User: The target is a DUF359-containing protein from a mine drainage metagenome.

Target sequence: MPPGSTPSASSEETAWAVPESLRPDLARRYAPVHSGAEADREMHLLTDFSTCGDVVTANALRIGKVPFIGVIDHVTRRDRPVEPGLLAPLAIRGRRVVRNPAGMLTQRLRDAVREMVGTGGGLLEVEGEEDLASLALVESLPSGATVIYGIPGEGASFVRVNAASKENVRKLIDRMELRKVRLGD

Starting minibinder: MKFTVEEVLELYHINAETAPRLQDKYEKEGSKEGKKKYEEVKALNIIIYLIAYKLLHEARKAE

Predicted structure:
Amino acid sequence: MPPGSTPSASSEETAWAVPESLRPDLARRYAPVHSGAEADREMHLLTDFSTCGDVVTANALRIGKVPFIGVIDHVTRRDRPVEPGLLAPLAIRGRRVVRNPAGMLTQRLRDAVREMVGTGGGLLEVEGEEDLASLALVESLPSGATVIYGIPGEGASFVRVNAASKENVRKLIDRMELRKVRLGD
Amino acid sequence: MKFTVEEVLELYHINAETAPRLQDKYEKEGSKEGKKKYEEVKALNIIIYLIAYKLLHEARKAE
């Protein structure tokens, strides 16, 4: 990078804010939802899957299924630690910590997911709201993968990554509001 | 000597059918020996996943 460029300052970054009008569409049920033993059986049938959420990630690892990328809430892990070593199969392939404030999908989160797809996956810890990482996962994973994310009170949604789900994610992101934000270093 | 993405997924699919059946079998035994075997199958399955993801990553780079 040449000197004198106007780089993104470390304190100001691109993000896409979620307008209130979009929240119902983000909450819509786009894929089959499974819970309990049914969710375990469905995970056992998968070969290429990634998880978004502490519960779904821990549940996969507890039954011996290793996500390609597992996304967890950094604060929840600190406050509700899982079994020692449970996350090791994810972390050994790579580990990142990324800040993503509530109500936003940050460029750094999108970039982290894309880079992890290109480097063999691993553990992604999000400081803030990790829910929107599921959009980044669908966006960046190759078709044929599955993204599993938790739905409070209902179980886990099993989203197949394909042209249709990627297009749906693109349309959702297009309805977000572009902003510059300060995330701190 | 490289596997394609589809070949890696097919090879792993055999394990995906077998490992849960063995885990269920040993969990139902309810014995100390069964519990130990359950954990051994789980550990082996994790190792197989790590190998599969390495092969899958390499196959995707070639395609």
């Amino acid at each position: 990078m040449p000197p004198g460029s106007t780089p993104s300052a470390s304190s100001e970054e691109t993000a896409w804010a979620v307008p209130e009008s979009l929240r119902p569409d983000l909450a819509r049920r786009y894929a089959p939802v499974h819970s309990g033993a049914e969710a375990d059986r469905e995970m056992h049938l998968l070969t290429d899957f990634s998880t978004c959420g502490d519960v779904v990630t821990a549940n996969a690892l507890r039954i011996g299924k290793v996500p390609f990328i597992g996304v967890i809430d950094h604060v929840t892990r600190r406050d509700r630690p899982v079994e020692p070593g449970l996350l090791a199969p994810l972390a050994i392939r790579g580990r990142r910590v990324v800040r993503n404030p509530a109500g936003m999908l940050t460029q750094r989160l999108r970039d982290a997911v894309r880079e992890m797809v290109g480097t063999g996956g691993g553990l992604l810890e999000v400081e803030g709201e990790e829910d929107l990482a599921s959009l980044a996962l669908v966006e960046s994973l190759p078709s044929g993968a599955t993204v599993i994310y938790g739905i409070p009170g209902e179980g886990a949604s099993f989203v197949r990554v394909n042209a249709a789900s990627k297009e749906n994610v693109r349309k959702l992101i297009d309805r977000m509001e572009l902003r510059k934000v300060r995330l701190g270093d | 000597m490289k596997f394609t993405v589809e070949e890696v997924l097919e090879l792993y699919h055999i394990n995906a059918e077998t490992a849960p059946r063995l885990q269920d079998k040993y969990e139902k035994e309810g014995s100390k020996e069964g519990k130990k075997k359950y954990e051994e199958v789980k550990a082996l399955n994790i190792i197989i996943y790590l190998i599969a993801y390495k092969l899958l990553h390499e196959a995707r780079k070639a395609e």

Advisor: Every structure and outcome here comes from computational prediction, not from an assay.

User: The first step is Tyr49Gln in the binder's second helix. The start has no reliable pose, so the tyrosine's contacts are unknown. I only have budget for swaps that improve binding. Does this qualify?

Advisor: It qualifies; predicted binding rises sharply. Gln49 hydrogen-bonds to the backbone of target Gly64 and Val66 and rests against Lys65 and Val66. Its amide, both donor and acceptor, probably anchors the binder on this loop. This variant becomes the template, the best design so far and the base for further swaps.

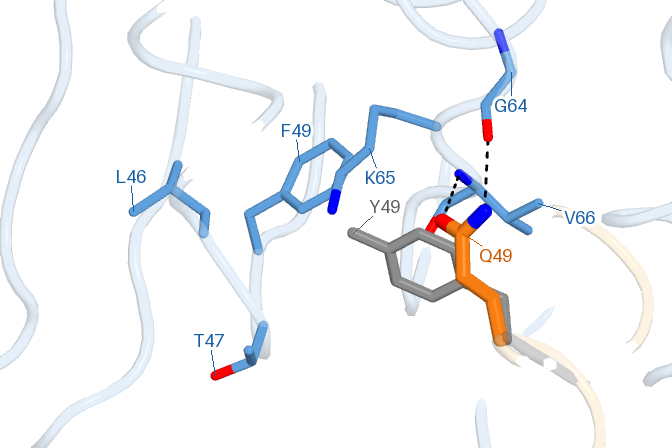
Tyr49Gln, with the old side chain gray, the new one orange, and target residues including Gly64, Lys65 and Val66 blue. Throughout, dashed lines are the polar contacts of just the one model drawn; the discussion ignores those that don't recur across predictions.

User: Binder Ile46 sits against target Gly64, Val66 and Pro89. Suppose Ile46Gln were present. Would this be a poorer binder?

Advisor: Yes, a poorer one in the prediction. Gln46 keeps those neighbors and adds a hydrogen bond to the backbone of target Leu61, but nearby packing shifts, and binder Leu50 leaves target Pro89. This greasy patch probably prefers a nonpolar partner.

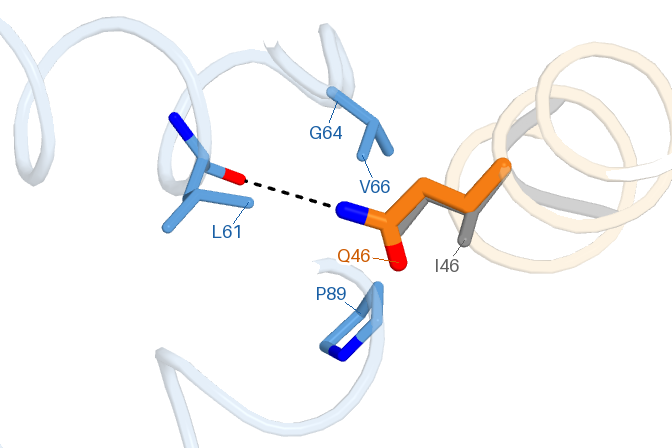
Ile46Gln beside target Leu61, Gly64, Val66 and Pro89.

User: Binder Tyr53 hydrogen-bonds to the backbone of target Val66 and Phe68, and lies against both, plus Pro67 and Arg93. Is Tyr53Ala worth pursuing?

Advisor: No, it is predicted to bind far worse. Ala53 only grazes target Arg93. A methyl group seems much too small to fill the space the ring occupies.

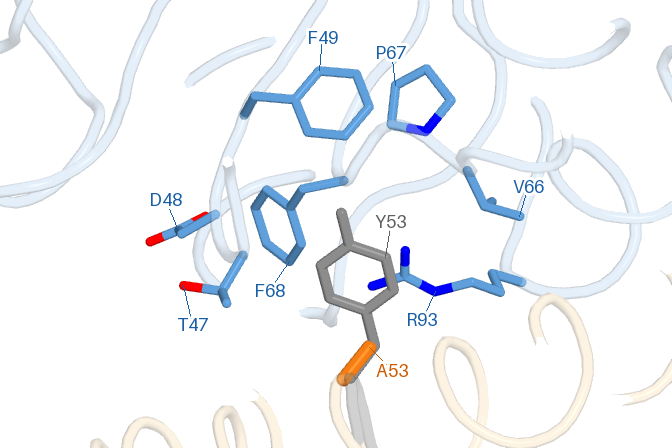
Tyr53Ala with target Val66, Pro67, Phe68 and Arg93.

User: Asn45, in the binder's second helix, hydrogen-bonds to the backbone of target Gly64. What does Asn45Gln do to affinity?

Advisor: It reduces the predicted affinity. Gln45 still touches target Gly64 but hydrogen-bonds to His44 instead. The extra methylene may carry the amide past its best position.

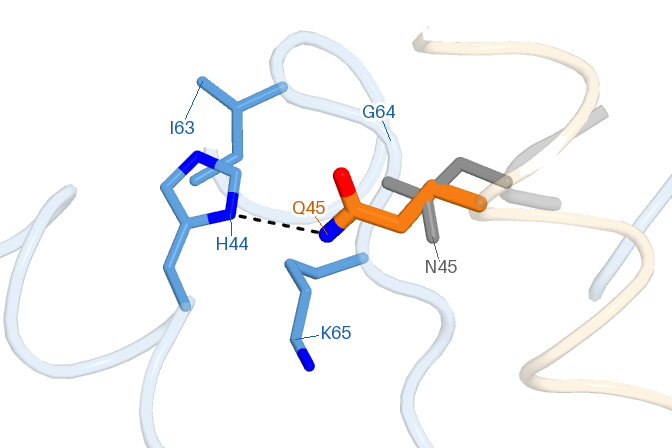
Asn45Gln near target His44 and Gly64.

User: Leu9, in the binder's first helix, just brushes target Thr47. Is it correct that Leu9Arg outperforms the template?

Advisor: No, modelled performance is on par, so Leu9 stays. Arg9 skims target Thr47, Asp48 and the stretch from Ser143 to Ala145, probably too lightly to matter.

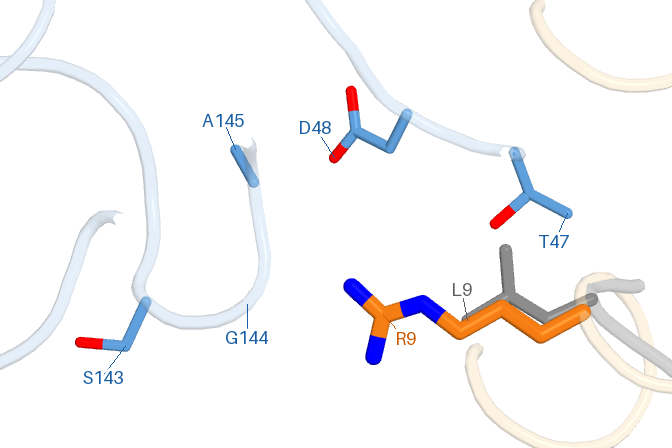
Leu9Arg with target Thr47, Asp48, Ser143, Gly144 and Ala145.

User: Binder Tyr12, on the same helix, leans on target Thr47 and hydrogen-bonds to Lys65. Does Tyr12Met earn a place in my budget?

Advisor: It does; computed binding goes up, and Met12 joins the template. It keeps the contact with target Thr47 and gives up the hydrogen bond. A slimmer, flexible side chain may fit more easily, but the contacts alone don't explain the gain.

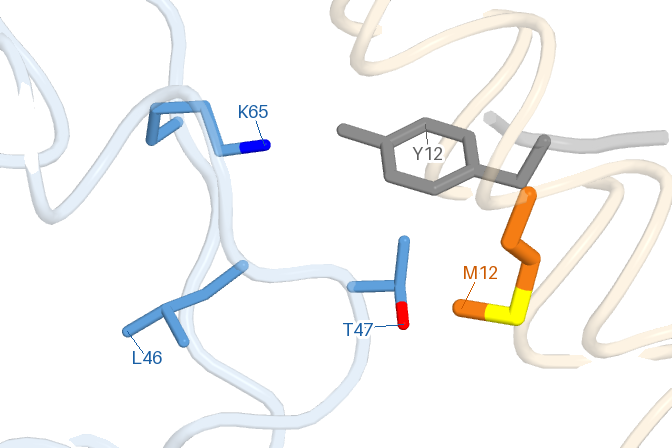
Tyr12Met beside target Leu46, Thr47 and Lys65.

User: Binder Gln49 touches target Val66 and bonds to the backbone of Gly64 and Val66. Would Gln49Glu make a poorer binder?

Advisor: Yes, a far poorer one is predicted. Glu49 forms a salt bridge with target Lys65 and keeps the Val66 bond, but loses the one to Gly64. A carboxylate cannot donate a hydrogen bond to a backbone carbonyl, and the new charge pair apparently fails to compensate.

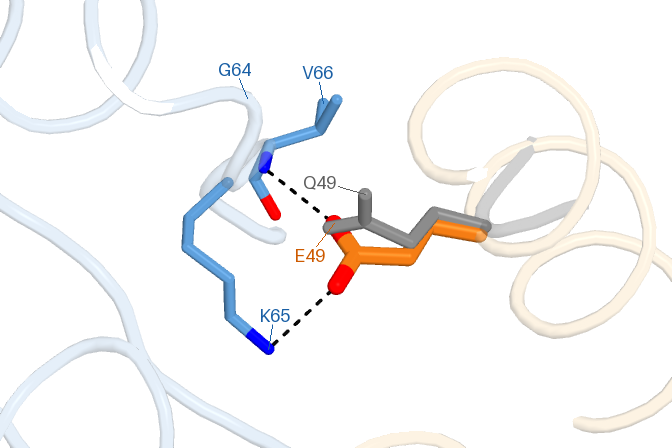
Gln49Glu with target Gly64, Lys65 and Val66.

User: Binder Tyr53 still spans target Val66, Pro67, Phe68 and Arg93. Is the Tyr53Arg variant worth pursuing?

Advisor: Not for binding, which is about unchanged in the prediction. Arg53 hydrogen-bonds to the backbone of target Val66 and Pro67 and lies against Phe68. Its length and flat tip probably let it stand in for the ring. The template keeps tyrosine.

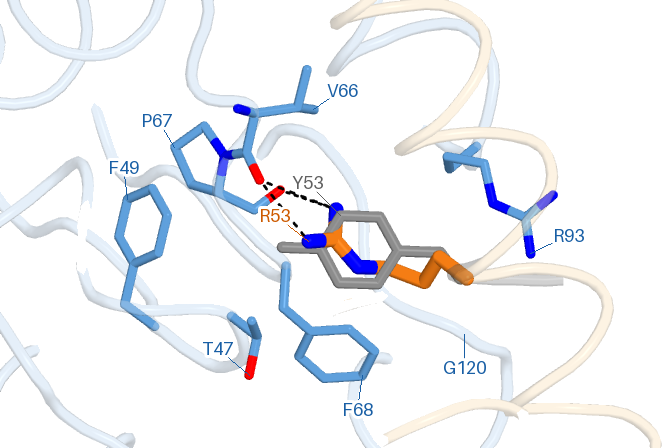
Tyr53Arg among target Val66, Pro67, Phe68 and Arg93.

User: Binder His57, a turn further along, rests on target Thr119 and Gly120. How does His57Phe affect affinity?

Advisor: It leaves the expected affinity about where it is, so His57 stays. Phe57 meets the same two residues, suggesting that a flat ring is enough here, polar or not.

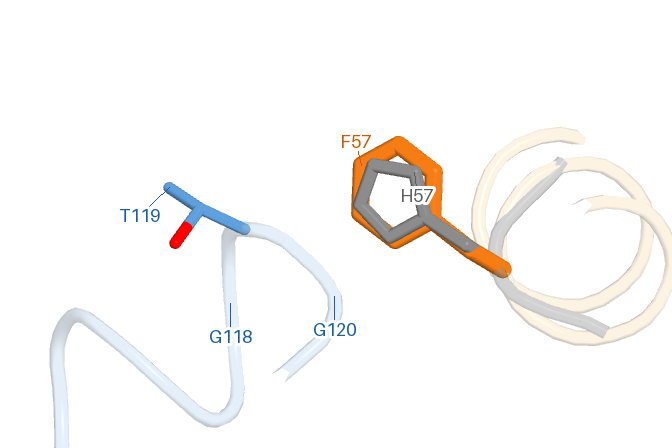
His57Phe beside target Gly118, Thr119 and Gly120.

User: Lys42, in the binder's second helix, hydrogen-bonds to the backbone of target Arg62 and lies along Ile63 and Gly64. Is it fair to say Lys42Gln outperforms the template?

Advisor: No, it is predicted to underperform. Gln42 holds on to target Arg62 and Gly64 but loses Ile63. Lysine's reach and positive charge may better suit this spot, where a target helix ends and would expose backbone carbonyls.

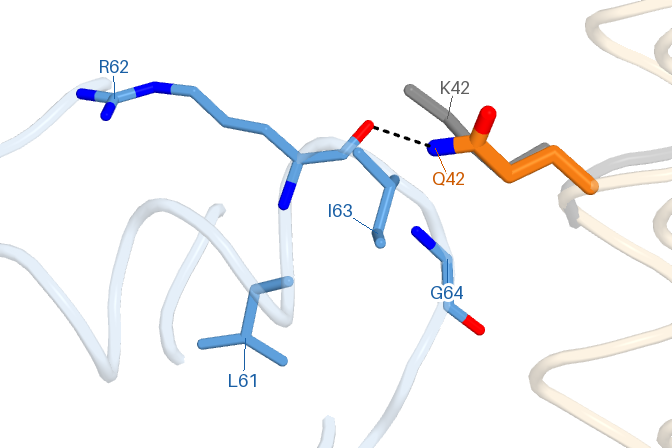
Lys42Gln with target Arg62, Ile63 and Gly64.

User: This step is Tyr53Val, replacing the binder ring that covers target Val66 to Phe68 and Arg93. Does it qualify for my budget?

Advisor: It doesn't; predicted binding falls steeply. Val53 reaches only target Arg93. Like alanine, it seems too short to meet the loop, so being hydrophobic is not enough.

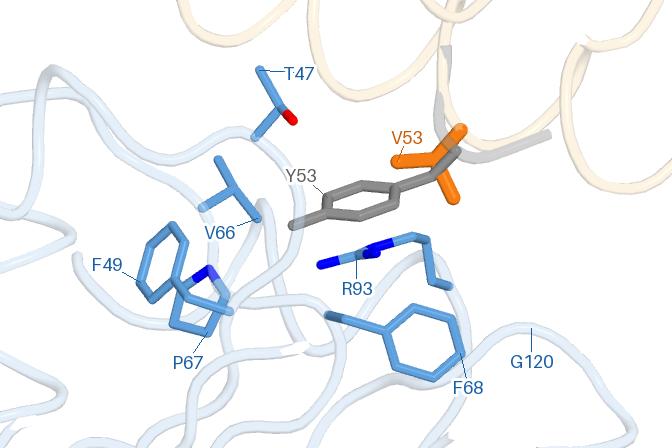
Tyr53Val with target Val66, Pro67, Phe68 and Arg93.

User: Binder Lys42 contacts target Arg62, Ile63 and Gly64. Suppose Lys42Asp were present. Would binding be poorer?

Advisor: Yes, much poorer as modelled. Asp42 makes no lasting contact, and binder Gln23 loses its hydrogen bond to the backbone of target Ile63. A short, negative side chain probably suits those carbonyls even less than glutamine does.

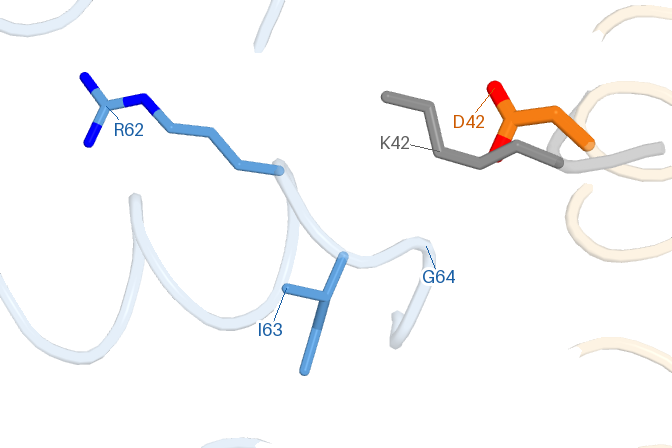
Lys42Asp with target Arg62, Ile63 and Gly64.

User: Lys25, in the binder's first helix, has no consistent contact with the target. Is Lys25Glu worth pursuing?

Advisor: No, it is expected to bind far worse. Glu25 has no consistent contact either, yet the interface rearranges. Binder Gln49 trades its bonds to target Gly64 and Val66 for one to Thr47, while binder Gln23 moves from target Ile63 to Asp40. The charge reversal may act indirectly, though the contacts don't show how.

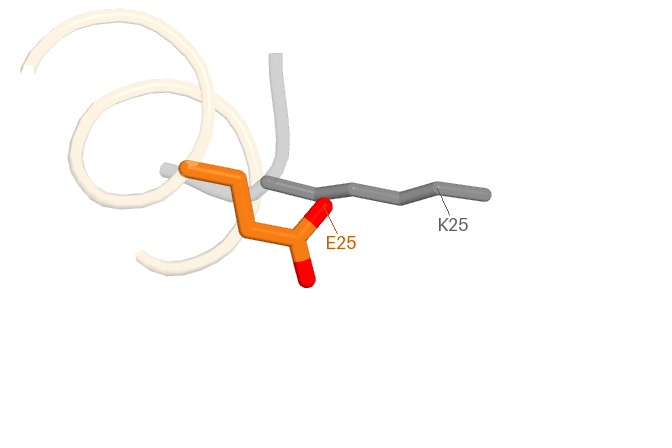
Lys25Glu, with the old binder laid onto the new pose and no target residue near enough to draw.

User: Binder Ile46 nestles against target Gly64, Val66 and Pro89. What does Ile46Asp do to affinity?

Advisor: It greatly reduces the predicted affinity, and the pose becomes too uncertain to assign contacts. Burying a charge against valine and proline is probably costly, in keeping with the milder loss from neutral glutamine.

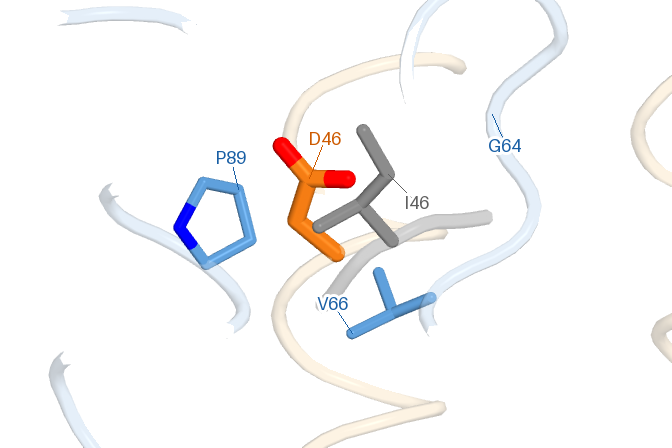
Ile46Asp with target Gly64, Val66 and Pro89.

User: Pro20, in the binder's first helix, touches target His44. Is it correct that Pro20Tyr outperforms the template?

Advisor: Yes, it does in the prediction, and it becomes the new template. Tyr20 lies across target Arg41, His44 and Leu45. The larger ring likely helps by covering more of that target helix, and removing a proline may also steady the binder's own helix.

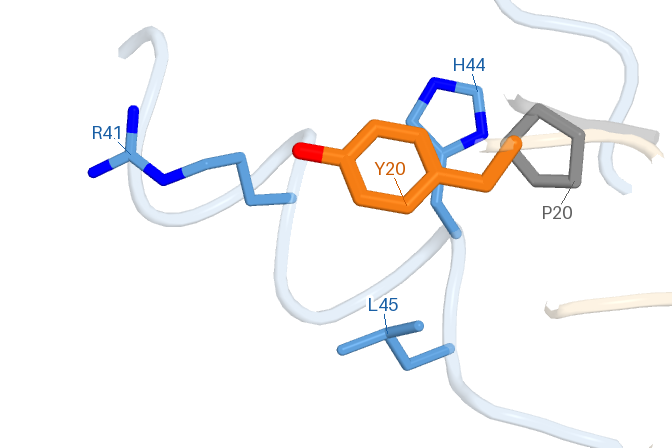
Pro20Tyr beside target Arg41, His44 and Leu45.

User: Binder Tyr53 makes two backbone hydrogen bonds while covering target Val66, Pro67, Phe68 and Arg93. With budget only for improvements, should I include Tyr53Phe?

Advisor: No; computed binding is essentially flat, and tyrosine stays. Phe53 loses both hydrogen bonds but keeps all four neighbors. Together with the other swaps here, this suggests that reach and bulk matter more than the hydroxyl.

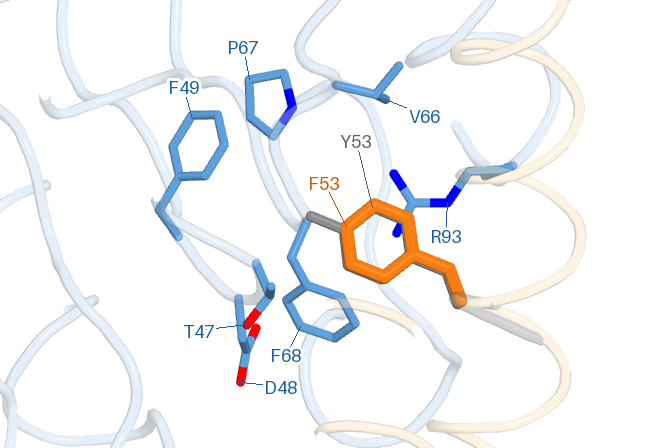
Tyr53Phe among target Val66, Pro67, Phe68 and Arg93.

User: In this template, binder Asn45 only grazes target Gly64 and Lys65. Would Asn45Val make a poorer binder?

Advisor: Yes, a much poorer one by prediction. Val45 still brushes target Gly64, so the contacts hardly explain the drop. Valine branches close to the backbone, which may suit the helix or this space poorly.

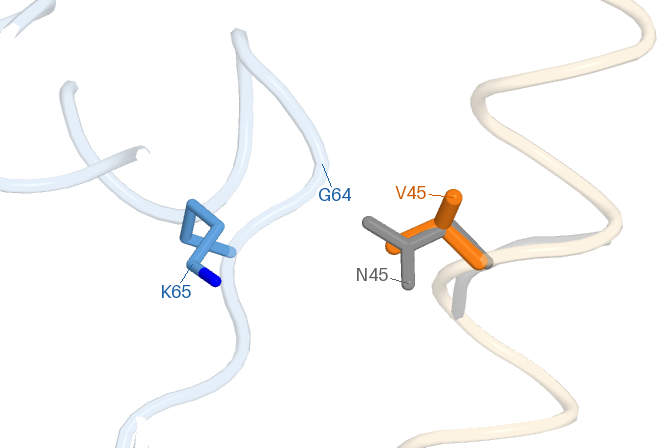
Asn45Val near target Gly64 and Lys65.

User: Leu56, in the binder's second helix, makes glancing contact with target Asp48. Is Leu56Asn worth pursuing?

Advisor: No, predicted binding is far worse, and no dependable pose emerges. So light a contact doesn't account for that. Leucine may support the binder's own fold, whereas asparagine is polar and a poor helix former.

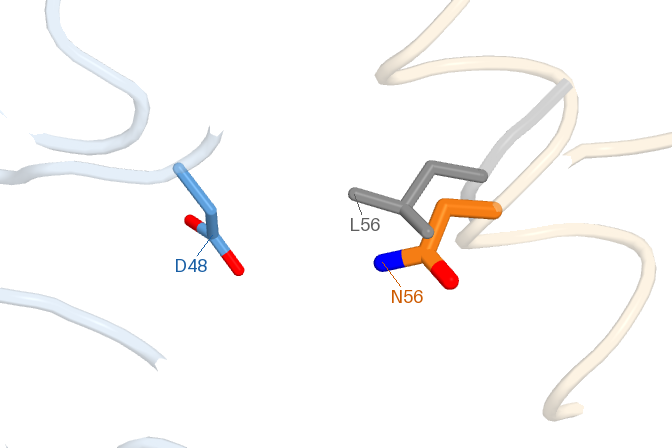
Leu56Asn with target Asp48.

User: Which design is best overall?

Advisor: The one carrying Tyr49Gln, Tyr12Met and Pro20Tyr. It is predicted to bind far better than the start, with a confidently modelled interface.

Its sequence: MKFTVEEVLELMHINAETAYRLQDKYEKEGSKEGKKKYEEVKALNIIIQLIAYKLLHEARKAE

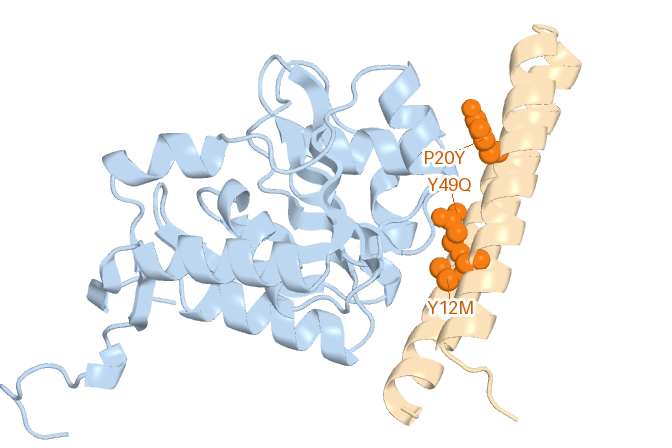
The whole final complex, with the target pale blue, the binder pale orange and the side chains that differ from the start as orange spheres.

User: What does this target want from a binder?

Advisor: The predictions favor a helix laid along the target loop from Gly64 to Phe68. On the binder, that means a neutral amide at 49 to pair with the loop's backbone, a hydrophobic side chain at 46, and a long, positive lysine at 42. Position 53 needs reach, which tyrosine, phenylalanine and arginine all supply, and 57 accepts histidine or phenylalanine. On the first helix, they favor methionine at 12 against target Thr47 and tyrosine at 20 across target Arg41, His44 and Leu45.

Three more binder residues make contacts but are not themselves varied. Gln23 bonds to the backbone of target Ile63, Leu50 sits against target Pro89, Ile92 and Arg93, and Arg60 forms a salt bridge with target Asp48.

The predictions disfavor acidic residues at binder positions 25, 42, 46 and 49, glutamine at 42 or 46, and small side chains at 53. They also favor keeping binder Lys25, Asn45 and Leu56, even though these touch the target little or not at all.